Interviewer: The site on phosphoribosylaminoimidazole-succinocarboxamide synthase from Hahella chejuensis mixes greasy side chains with charged ones and exposed backbone. How does a nanobody cover the first while satisfying the rest?

Target: MQKLEELYSGKAKSIFKTDDADLFVMEFRDDTSAFDGVKKAKLSRKGEVNNKFNAFIMSKLAEAGVPVHFVRLLSERESLVKRLQMIPVECVVRNVAAGSLCRRLGVREGMVLTPPTYELFLKNDELHDPMINEHHARAFGWATDAQLEEMKALTFKVNDILKALFDAAGMTLVDYKLEFGLIDGKVTLGDEFSPDGCRIWDKATGEKMDKDRFRQDLGDVIEYYEEVGRRLGVQF

Starting nanobody: QVQLVESGGALVQPGGSLRLSCAASGFYYPPTEMRWYRQAPGKEREWVAGMIVIIGRTSYEDSVKGRFTISRDDARNTVYLQMNSLKPEDTAVYYCNVFAGRNYWGQGTQVTVSS

The predicted pose of the binder on its target:
């Protein structure tokens, strides 16, 4: 397998083609950004920590029957993934109120959400990933009804699996974002799952252990990412 | 990387017709909008026509309505601009723009409408 040219460069990851048209290399970088690119930094070791974290999580989800693009680790910062026809819609589940939900709805951070909420966002850098609903996605053709239904089902299945996993390790999975694509028409989990894309709080103290440490200048960002992984059994 | 390959720019007489094409490839996120812009000498780049890819909804700048038609090849990410009843004020470099999570631009093709 030979890594070829870069196909896509995101805020913190790069996607490279390979000599197999059905496989890509995903490189996890140290680049970190928040507030739509207003706050930026390079955080040493973030790429390798997130790469290994993601490999662990994706493997757990695959074992539980979630279709995932992840194939295997390639290096400290690289993973082999299957090519997906990406769906330009982000799926978010929130078990506890935090982040933009609180500002948007005037809700106190920390409020337990029963039932959990489900939100969709359009992948659009110019519009800053606006919140949408299923009717928008259908009307503009971003996804079919069947795809939207499957994405929702898979996102909640992920919630059931990971909420329990984090809870057993002394942590609360507050919220997270997923992206999906298609392999031969089958909805498949893409992108990543790491502390960059979710909120994780220590269950006993409420300490933030995710990218909010970067957003709020709380320090020890990567140290807490590693601590989350260590509690789950990730080998760094 | 994304590649946008524009073609079809030429010199034509007033009242003539021309068809521009833009072949687009290399996308990680699928294109959701395809558009044409133009820039005349000494002027700012202006939007000319656009299409929401999957539903095929088209829209046009007022001065080209009824004369220009944007269309797409369903099997490939190729967008066309059919330009009829061309006028000297249509003289410009025409740019393909594709939105797929972010904007991608072609290098442009020259259209000159002159006797």
């Amino acid at each position: 397998m030979q890594k070829l040219e870069e196909l896509y460069s995101g805020k913190a990851k790069s996607i490279f083609k390979t000599d197999d048209a059905d496989l890509f290399v995903m490189e996890f970088r140290d680049d970190t950004s928040a507030f739509d690119g207003v706050k930026k930094a390079k955080l040493s070791r973030k790429g390798e920590v997130n790469n290994k974290f993601n490999a662990f999580i994706m493997s757990k989800l695959a074992e539980a029957g979630v279709p995932v693009h992840f194939v295997r680790l390639l290096s400290e910062r690289e993973s082999l993934v299957k090519r997906l026809q990406m769906i330009p819609v982000e799926c978010v589940v929130r078990n506890v109120a935090a982040g933009s939900l609180c500002r948007r709805l005037g809700v106190r951070e920390g409020m337990v959400l029963t039932p959990p909420t489900y939100e969709l966002f359009l992948k659009n850098d110019e519009l800053h990933d606006p919140m949408i609903n299923e009717h928008h996605a259908r009307a503009f053709g971003w996804a079919t009804d069947a795809q939207l239904e499957e994405m929702k089902a898979l996102t909640f299945k992920v919630n059931d699996i990971l909420k329990a996993l984090f809870d057993a390790a002394g942590m609360t999975l507050v919220d997270y974002k997923l992206e999906f694509g298609l392999i031969d028409g089958k909805v498949t989990l893409g992108d990543e799952f790491s502390p960059d894309g979710c909120r994780i709080w220590d269950k006993a103290t409420g300490e933030k252990m995710d990218k909010d440490r970067f957003r709020q200048d709380l320090g020890d960002v990567i140290e807490y990412y590693e601590e989350v992984g260590r509690r789950l059994g990730v080998q760094f | 990387q994304v590649q946008l390959v524009e073609s079809g720019g030429a010199l034509v007489q007033p009242g003539g017709s021309l068809r521009l094409s833009c072949a687009a490839s290399g996308f990680y996120y699928p294109p959701t909008e395809m558009r044409w812009y133009r820039q005349a000498p000494g002027k700012e780049r202006e939007w000319v026509a656009g299409m929401i890819v999957i539903i095929g909804r088209t829209s046009y700048e007022d001065s080209v309505k009824g004369r220009f038609t944007i269309s797409r090849d369903d099997a490939r990410n190729t967008v066309y601009l059919q330009m009829n009843s061309l006028k000297p004020e249509d003289t410009a470099v025409y740019y393909c723009n594709v939105f797929a999570g972010r904007n991608y631009w072609g290098q442009g093709t020259q259209v000159t409408v002159s006797s």

Designer: Every structure, outcome and effect on binding here is computed, not measured. Numbering is sequential along each chain, not by an antibody scheme. At the start, the binder's CDR1 lies against target Y8 and M86, CDR2 against target F140 and G141, and CDR3 along target N124 to E126.

Interviewer: What happens when the binder takes I55T and G101T?

Designer: The design ranks better and becomes the running best. In CDR2, I55 rested on target F140, whereas threonine only grazes G141. In CDR3, T101 keeps glycine's backbone hydrogen bond to target D125 and adds contact with K123. Since the mutations arrive together, neither can claim the gain.

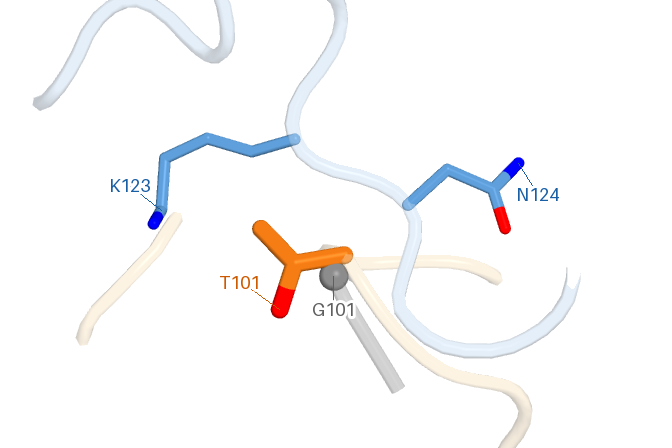
G101T beside target K123 and N124, with the old side chain gray, the new one orange and target residues blue. Only one of the repeated predictions is pictured each time, with dashes for its possible hydrogen bonds; some don't hold up in repeat predictions, and the text doesn't count them.

Interviewer: And T101D?

Designer: It ranks about the same, so threonine stays. Aspartate keeps the backbone bond and trades contact with target K123 for a hydrogen bond to Y8. It also brings negative charge near target D125, which may cancel any benefit.

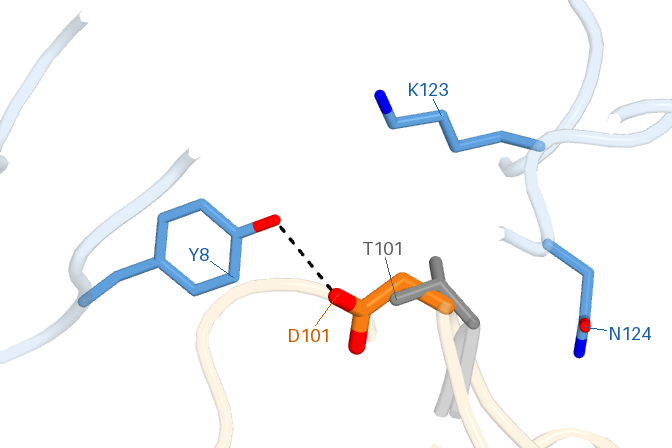
T101D with target Y8, K123 and N124.

Interviewer: What about Y28L in CDR1?

Designer: That ranks far worse. Tyrosine nestles among target L7, Y8, I15, F24 and M86, and with leucine no reliable pose emerges. Leucine is hydrophobic too, but probably cannot fill the space as a broad ring does.

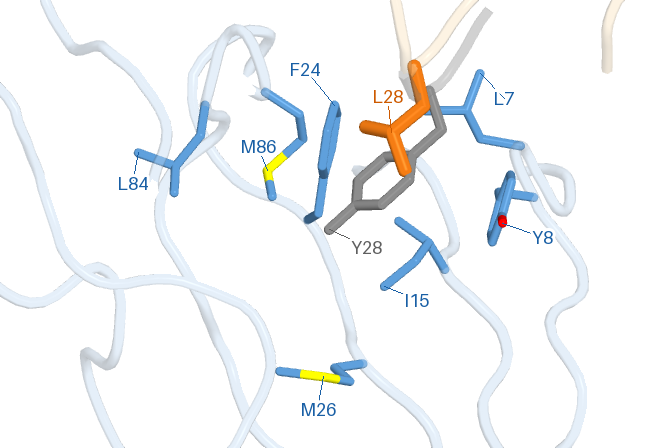
Y28L among target L7, Y8, I15, F24, M26, L84 and M86.

Interviewer: How do F27Y and Y29K fare?

Designer: Worse than the running best, and the binder's placement is uncertain. F27 only brushed target L7, while Y29 lay against target Y8, M86 and K123 and hydrogen-bonded to E179. Losing that ring is the likelier cause, though the pair leaves it unproven.

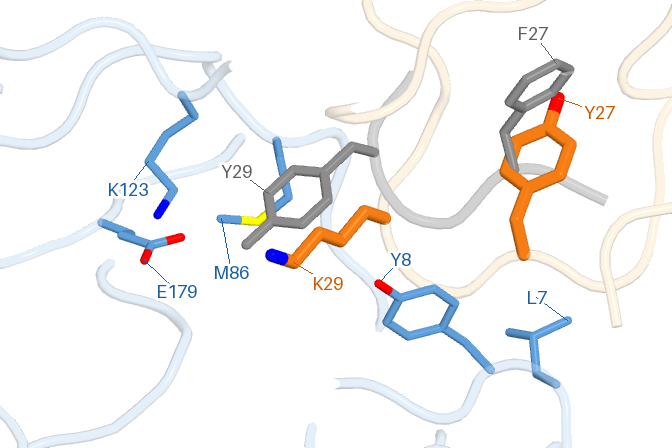
F27Y and Y29K with target L7, Y8, M86, K123 and E179.

Interviewer: What does T55L do?

Designer: The ranking holds about level, and T55 remains. Leucine sits more fully against target G141, but binder T32 loses touch with target P88. Extra bulk here brings no apparent advantage.

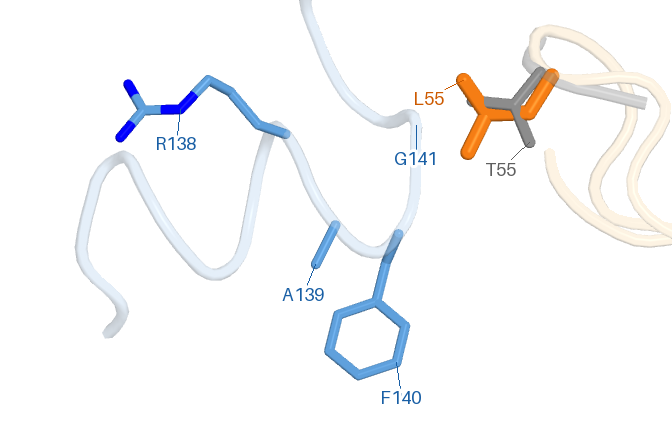
T55L near target R138, A139, F140 and G141.

Interviewer: And P30I in CDR1?

Designer: It ranks better and is carried forward. Proline touched target Q85 and M86; isoleucine also reaches I87 and L182 and forms a backbone hydrogen bond with M86. Proline has no amide hydrogen to donate, so replacing it plausibly lets the backbones pair. Binder Y28 gains a backbone bond to M86 as well.

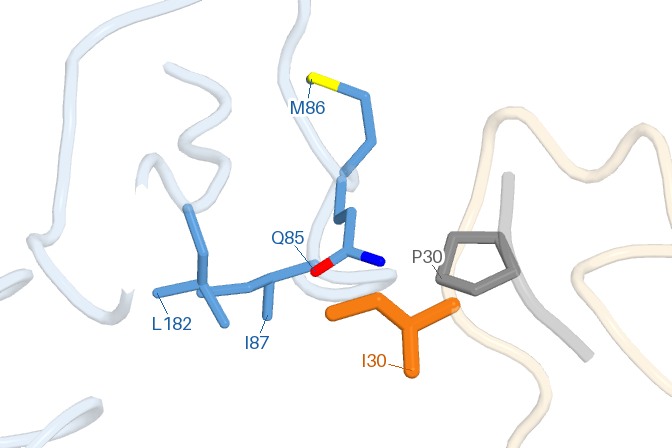
P30I with target Q85, M86, I87 and L182.

Interviewer: What comes of Y28F with R102Y?

Designer: This design ranks far worse, and its pose shifts. F28 keeps most of its hydrophobic neighbors but loses target M86, and binder I30 loses its backbone bond there too. In CDR3, R102 had a salt bridge to target D125 and a hydrogen bond to Y8, while tyrosine finds no stable partner. Either mutation could be responsible.

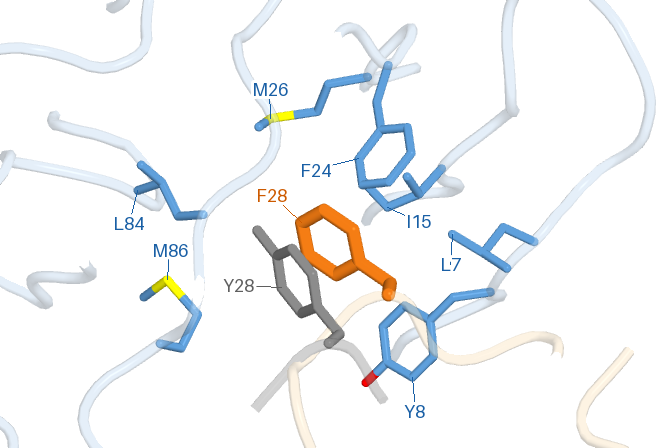
Y28F among target L7, Y8, I15, F24, M26, L84 and M86.

Interviewer: How about T32L, also in CDR1?

Designer: Leucine ranks better, giving a new running best. It touches target P88 and W142, as threonine did, but a larger nonpolar side chain probably suits those rings more closely. Nearby, binder F99 reaches target W142 and binder A100 gains a backbone hydrogen bond to target N124, while binder I54 loosens.

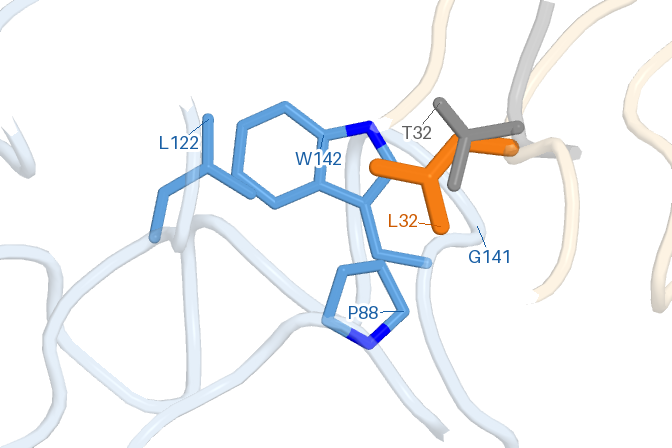
T32L with target P88, L122, G141 and W142.

Interviewer: What about Y28L paired with F99Q?

Designer: The pair ranks far worse. L28 keeps target Y8 and M86, including the backbone bond, but no longer reaches L7, I15 or F24. In CDR3, F99 covered target L127 and W142, whereas glutamine just skims N124. Y28L was already very costly alone, so glutamine's share is unclear.

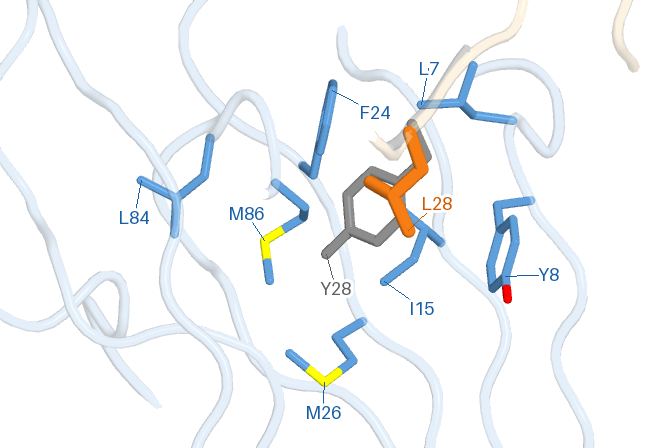
Y28L surrounded by target L7, Y8, I15, F24, M26, L84 and M86.

Interviewer: And Y29R alone?

Designer: It ranks far worse. Arginine makes a salt bridge with target E179, where tyrosine made a hydrogen bond, and still touches M86. However, it gives up the ring's contacts with target Y8, P88 and K123, and puts positive charge near that lysine. The salt bridge apparently cannot repay those costs.

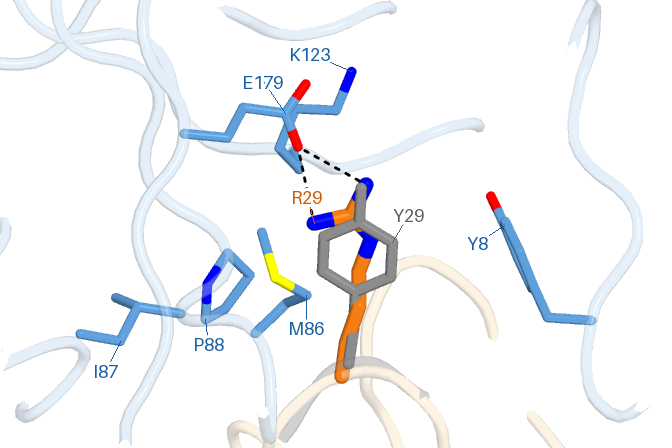
Y29R with target Y8, M86, I87, P88, K123 and E179.

Interviewer: Where does T101Y land?

Designer: About even with the running best, which stands. The backbone bond to target D125 persists, and the ring adds contacts with Y8, K123 and D125. Meanwhile binder F99 leaves target W142 and binder A100 loses its bond to target N124, perhaps offsetting the additions.

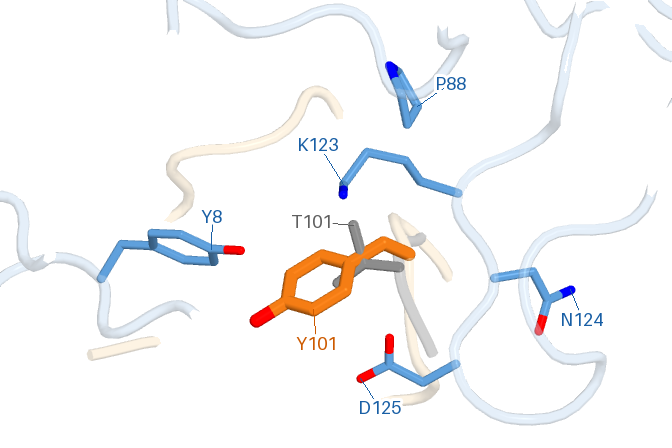
T101Y with target Y8, P88, K123, N124 and D125.

Interviewer: What does I54V do in CDR2?

Designer: The ranking hardly moves, so isoleucine is kept. I54 lightly touches target G141 through T144 and Q147, while the shorter valine settles against A143. This seems to be a forgiving edge of the interface.

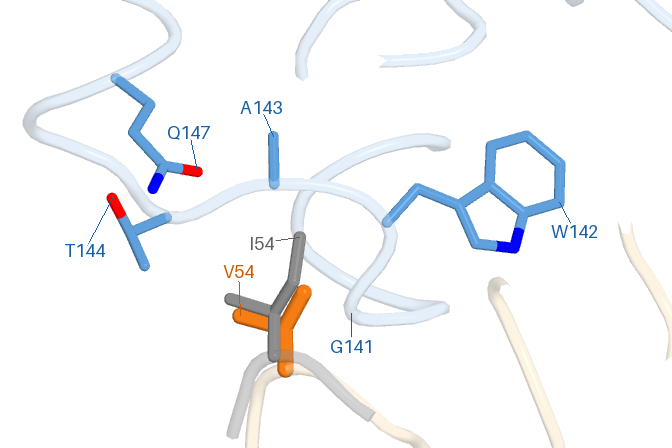
I54V near target G141, W142, A143, T144 and Q147.

Interviewer: And Y28F with R102Y, now that L32 is present?

Designer: Again the design ranks far worse. Here F28 keeps all of tyrosine's hydrophobic neighbors, though not the backbone bond to target M86, and Y102 leans on target E126 as arginine did. Such small contact changes do not readily explain so large a drop.

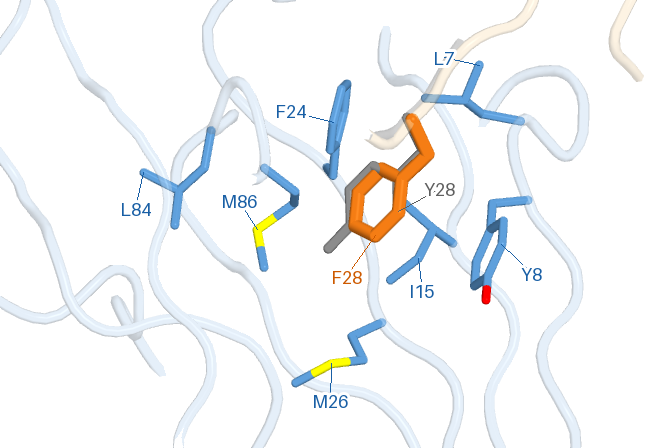
Y28F beside target L7, Y8, I15, F24, M26, L84 and M86.

Interviewer: How does Y29R fare with L32P?

Designer: Far worse, with no dependable placement on the target. The mutations remove the tyrosine that bonds to target E179 and the leucine against target P88 and W142. Proline may also distort the loop, but Y29R alone could account for the result.

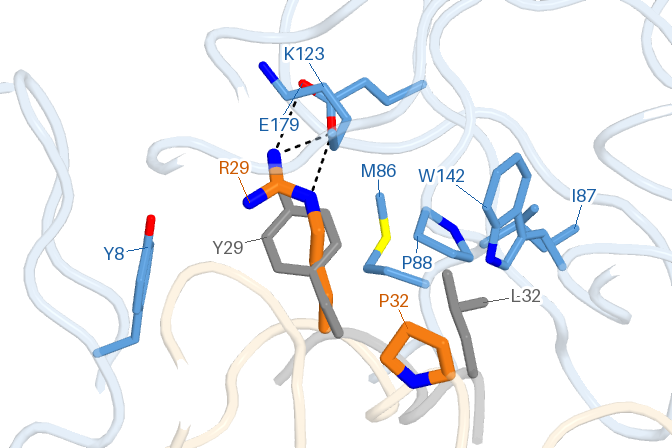
Y29R and L32P with target Y8, M86, I87, P88, K123, W142 and E179.

Interviewer: What about Y28D and Y29L?

Designer: They rank far worse, and the pose is unresolved. Both rings that met target Y8 and M86 are gone. Aspartate would be costly to bury among hydrophobic residues, and leucine's side chain cannot hydrogen-bond to target E179, but these effects cannot be separated.

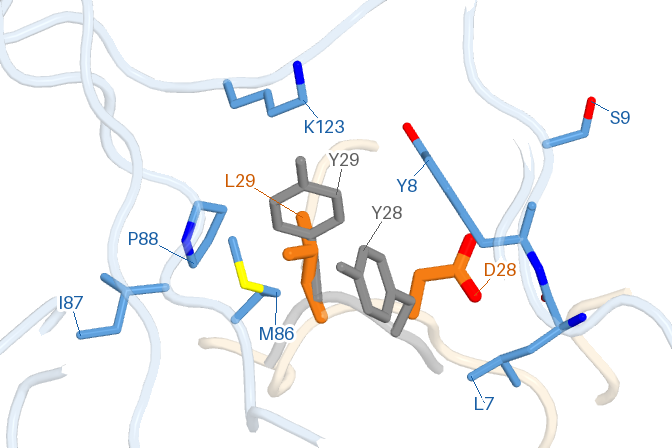
Y28D and Y29L laid onto the earlier design's pose, with target L7, Y8, S9, M86, I87, P88 and K123.

Interviewer: And T101G?

Designer: It ranks about the same, leaving threonine in place. Glycine makes the same backbone bond to target D125, as has every residue tried here. That suggests the side chain matters little, and hints that I55T drove the early gain, though the surrounding sequence has since changed.

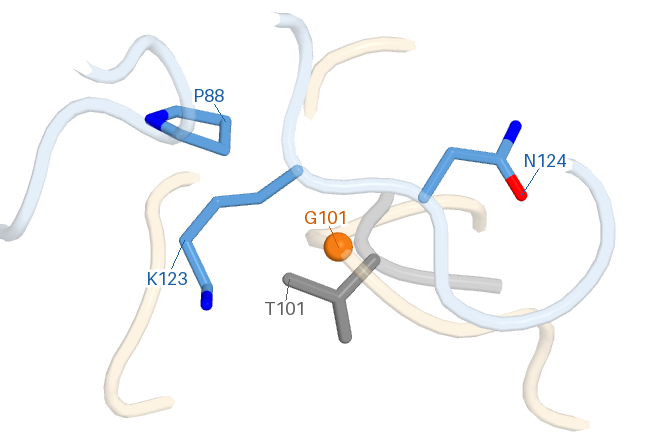
T101G near target P88, K123 and N124.

Interviewer: Which design is best overall?

Designer: The one carrying P30I, T32L, I55T and G101T. It ranks far better than the start, and its predicted interface is confident.

Final nanobody: QVQLVESGGALVQPGGSLRLSCAASGFYYIPLEMRWYRQAPGKEREWVAGMIVITGRTSYEDSVKGRFTISRDDARNTVYLQMNSLKPEDTAVYYCNVFATRNYWGQGTQVTVSS

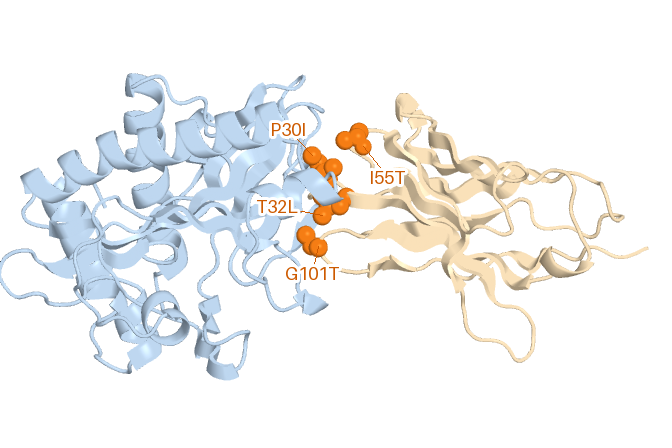
The whole final complex, with the target pale blue, the binder pale orange and side chains that differ from the start as orange spheres.

Interviewer: So what does this target want from a binder?

Designer: The predictions favor an interface carried by CDR1. Binder position 28 prefers tyrosine in the hydrophobic patch around target I15 and F24, and position 29 a tyrosine whose ring packs while its hydroxyl reaches target E179. Position 30 benefits from a hydrophobic residue able to pair its backbone with target M86, and position 32 from leucine against target P88 and W142.

In CDR3, the favored designs keep the backbone bond from 101 to target D125, along with F99 and R102, although neither of those two is mutated alone. Binder positions 54, 55 and 101 tolerate the alternatives tried on their own. Above all, the predictions argue against swapping either Y28 or Y29 for an aliphatic or charged residue, even when that offers a salt bridge.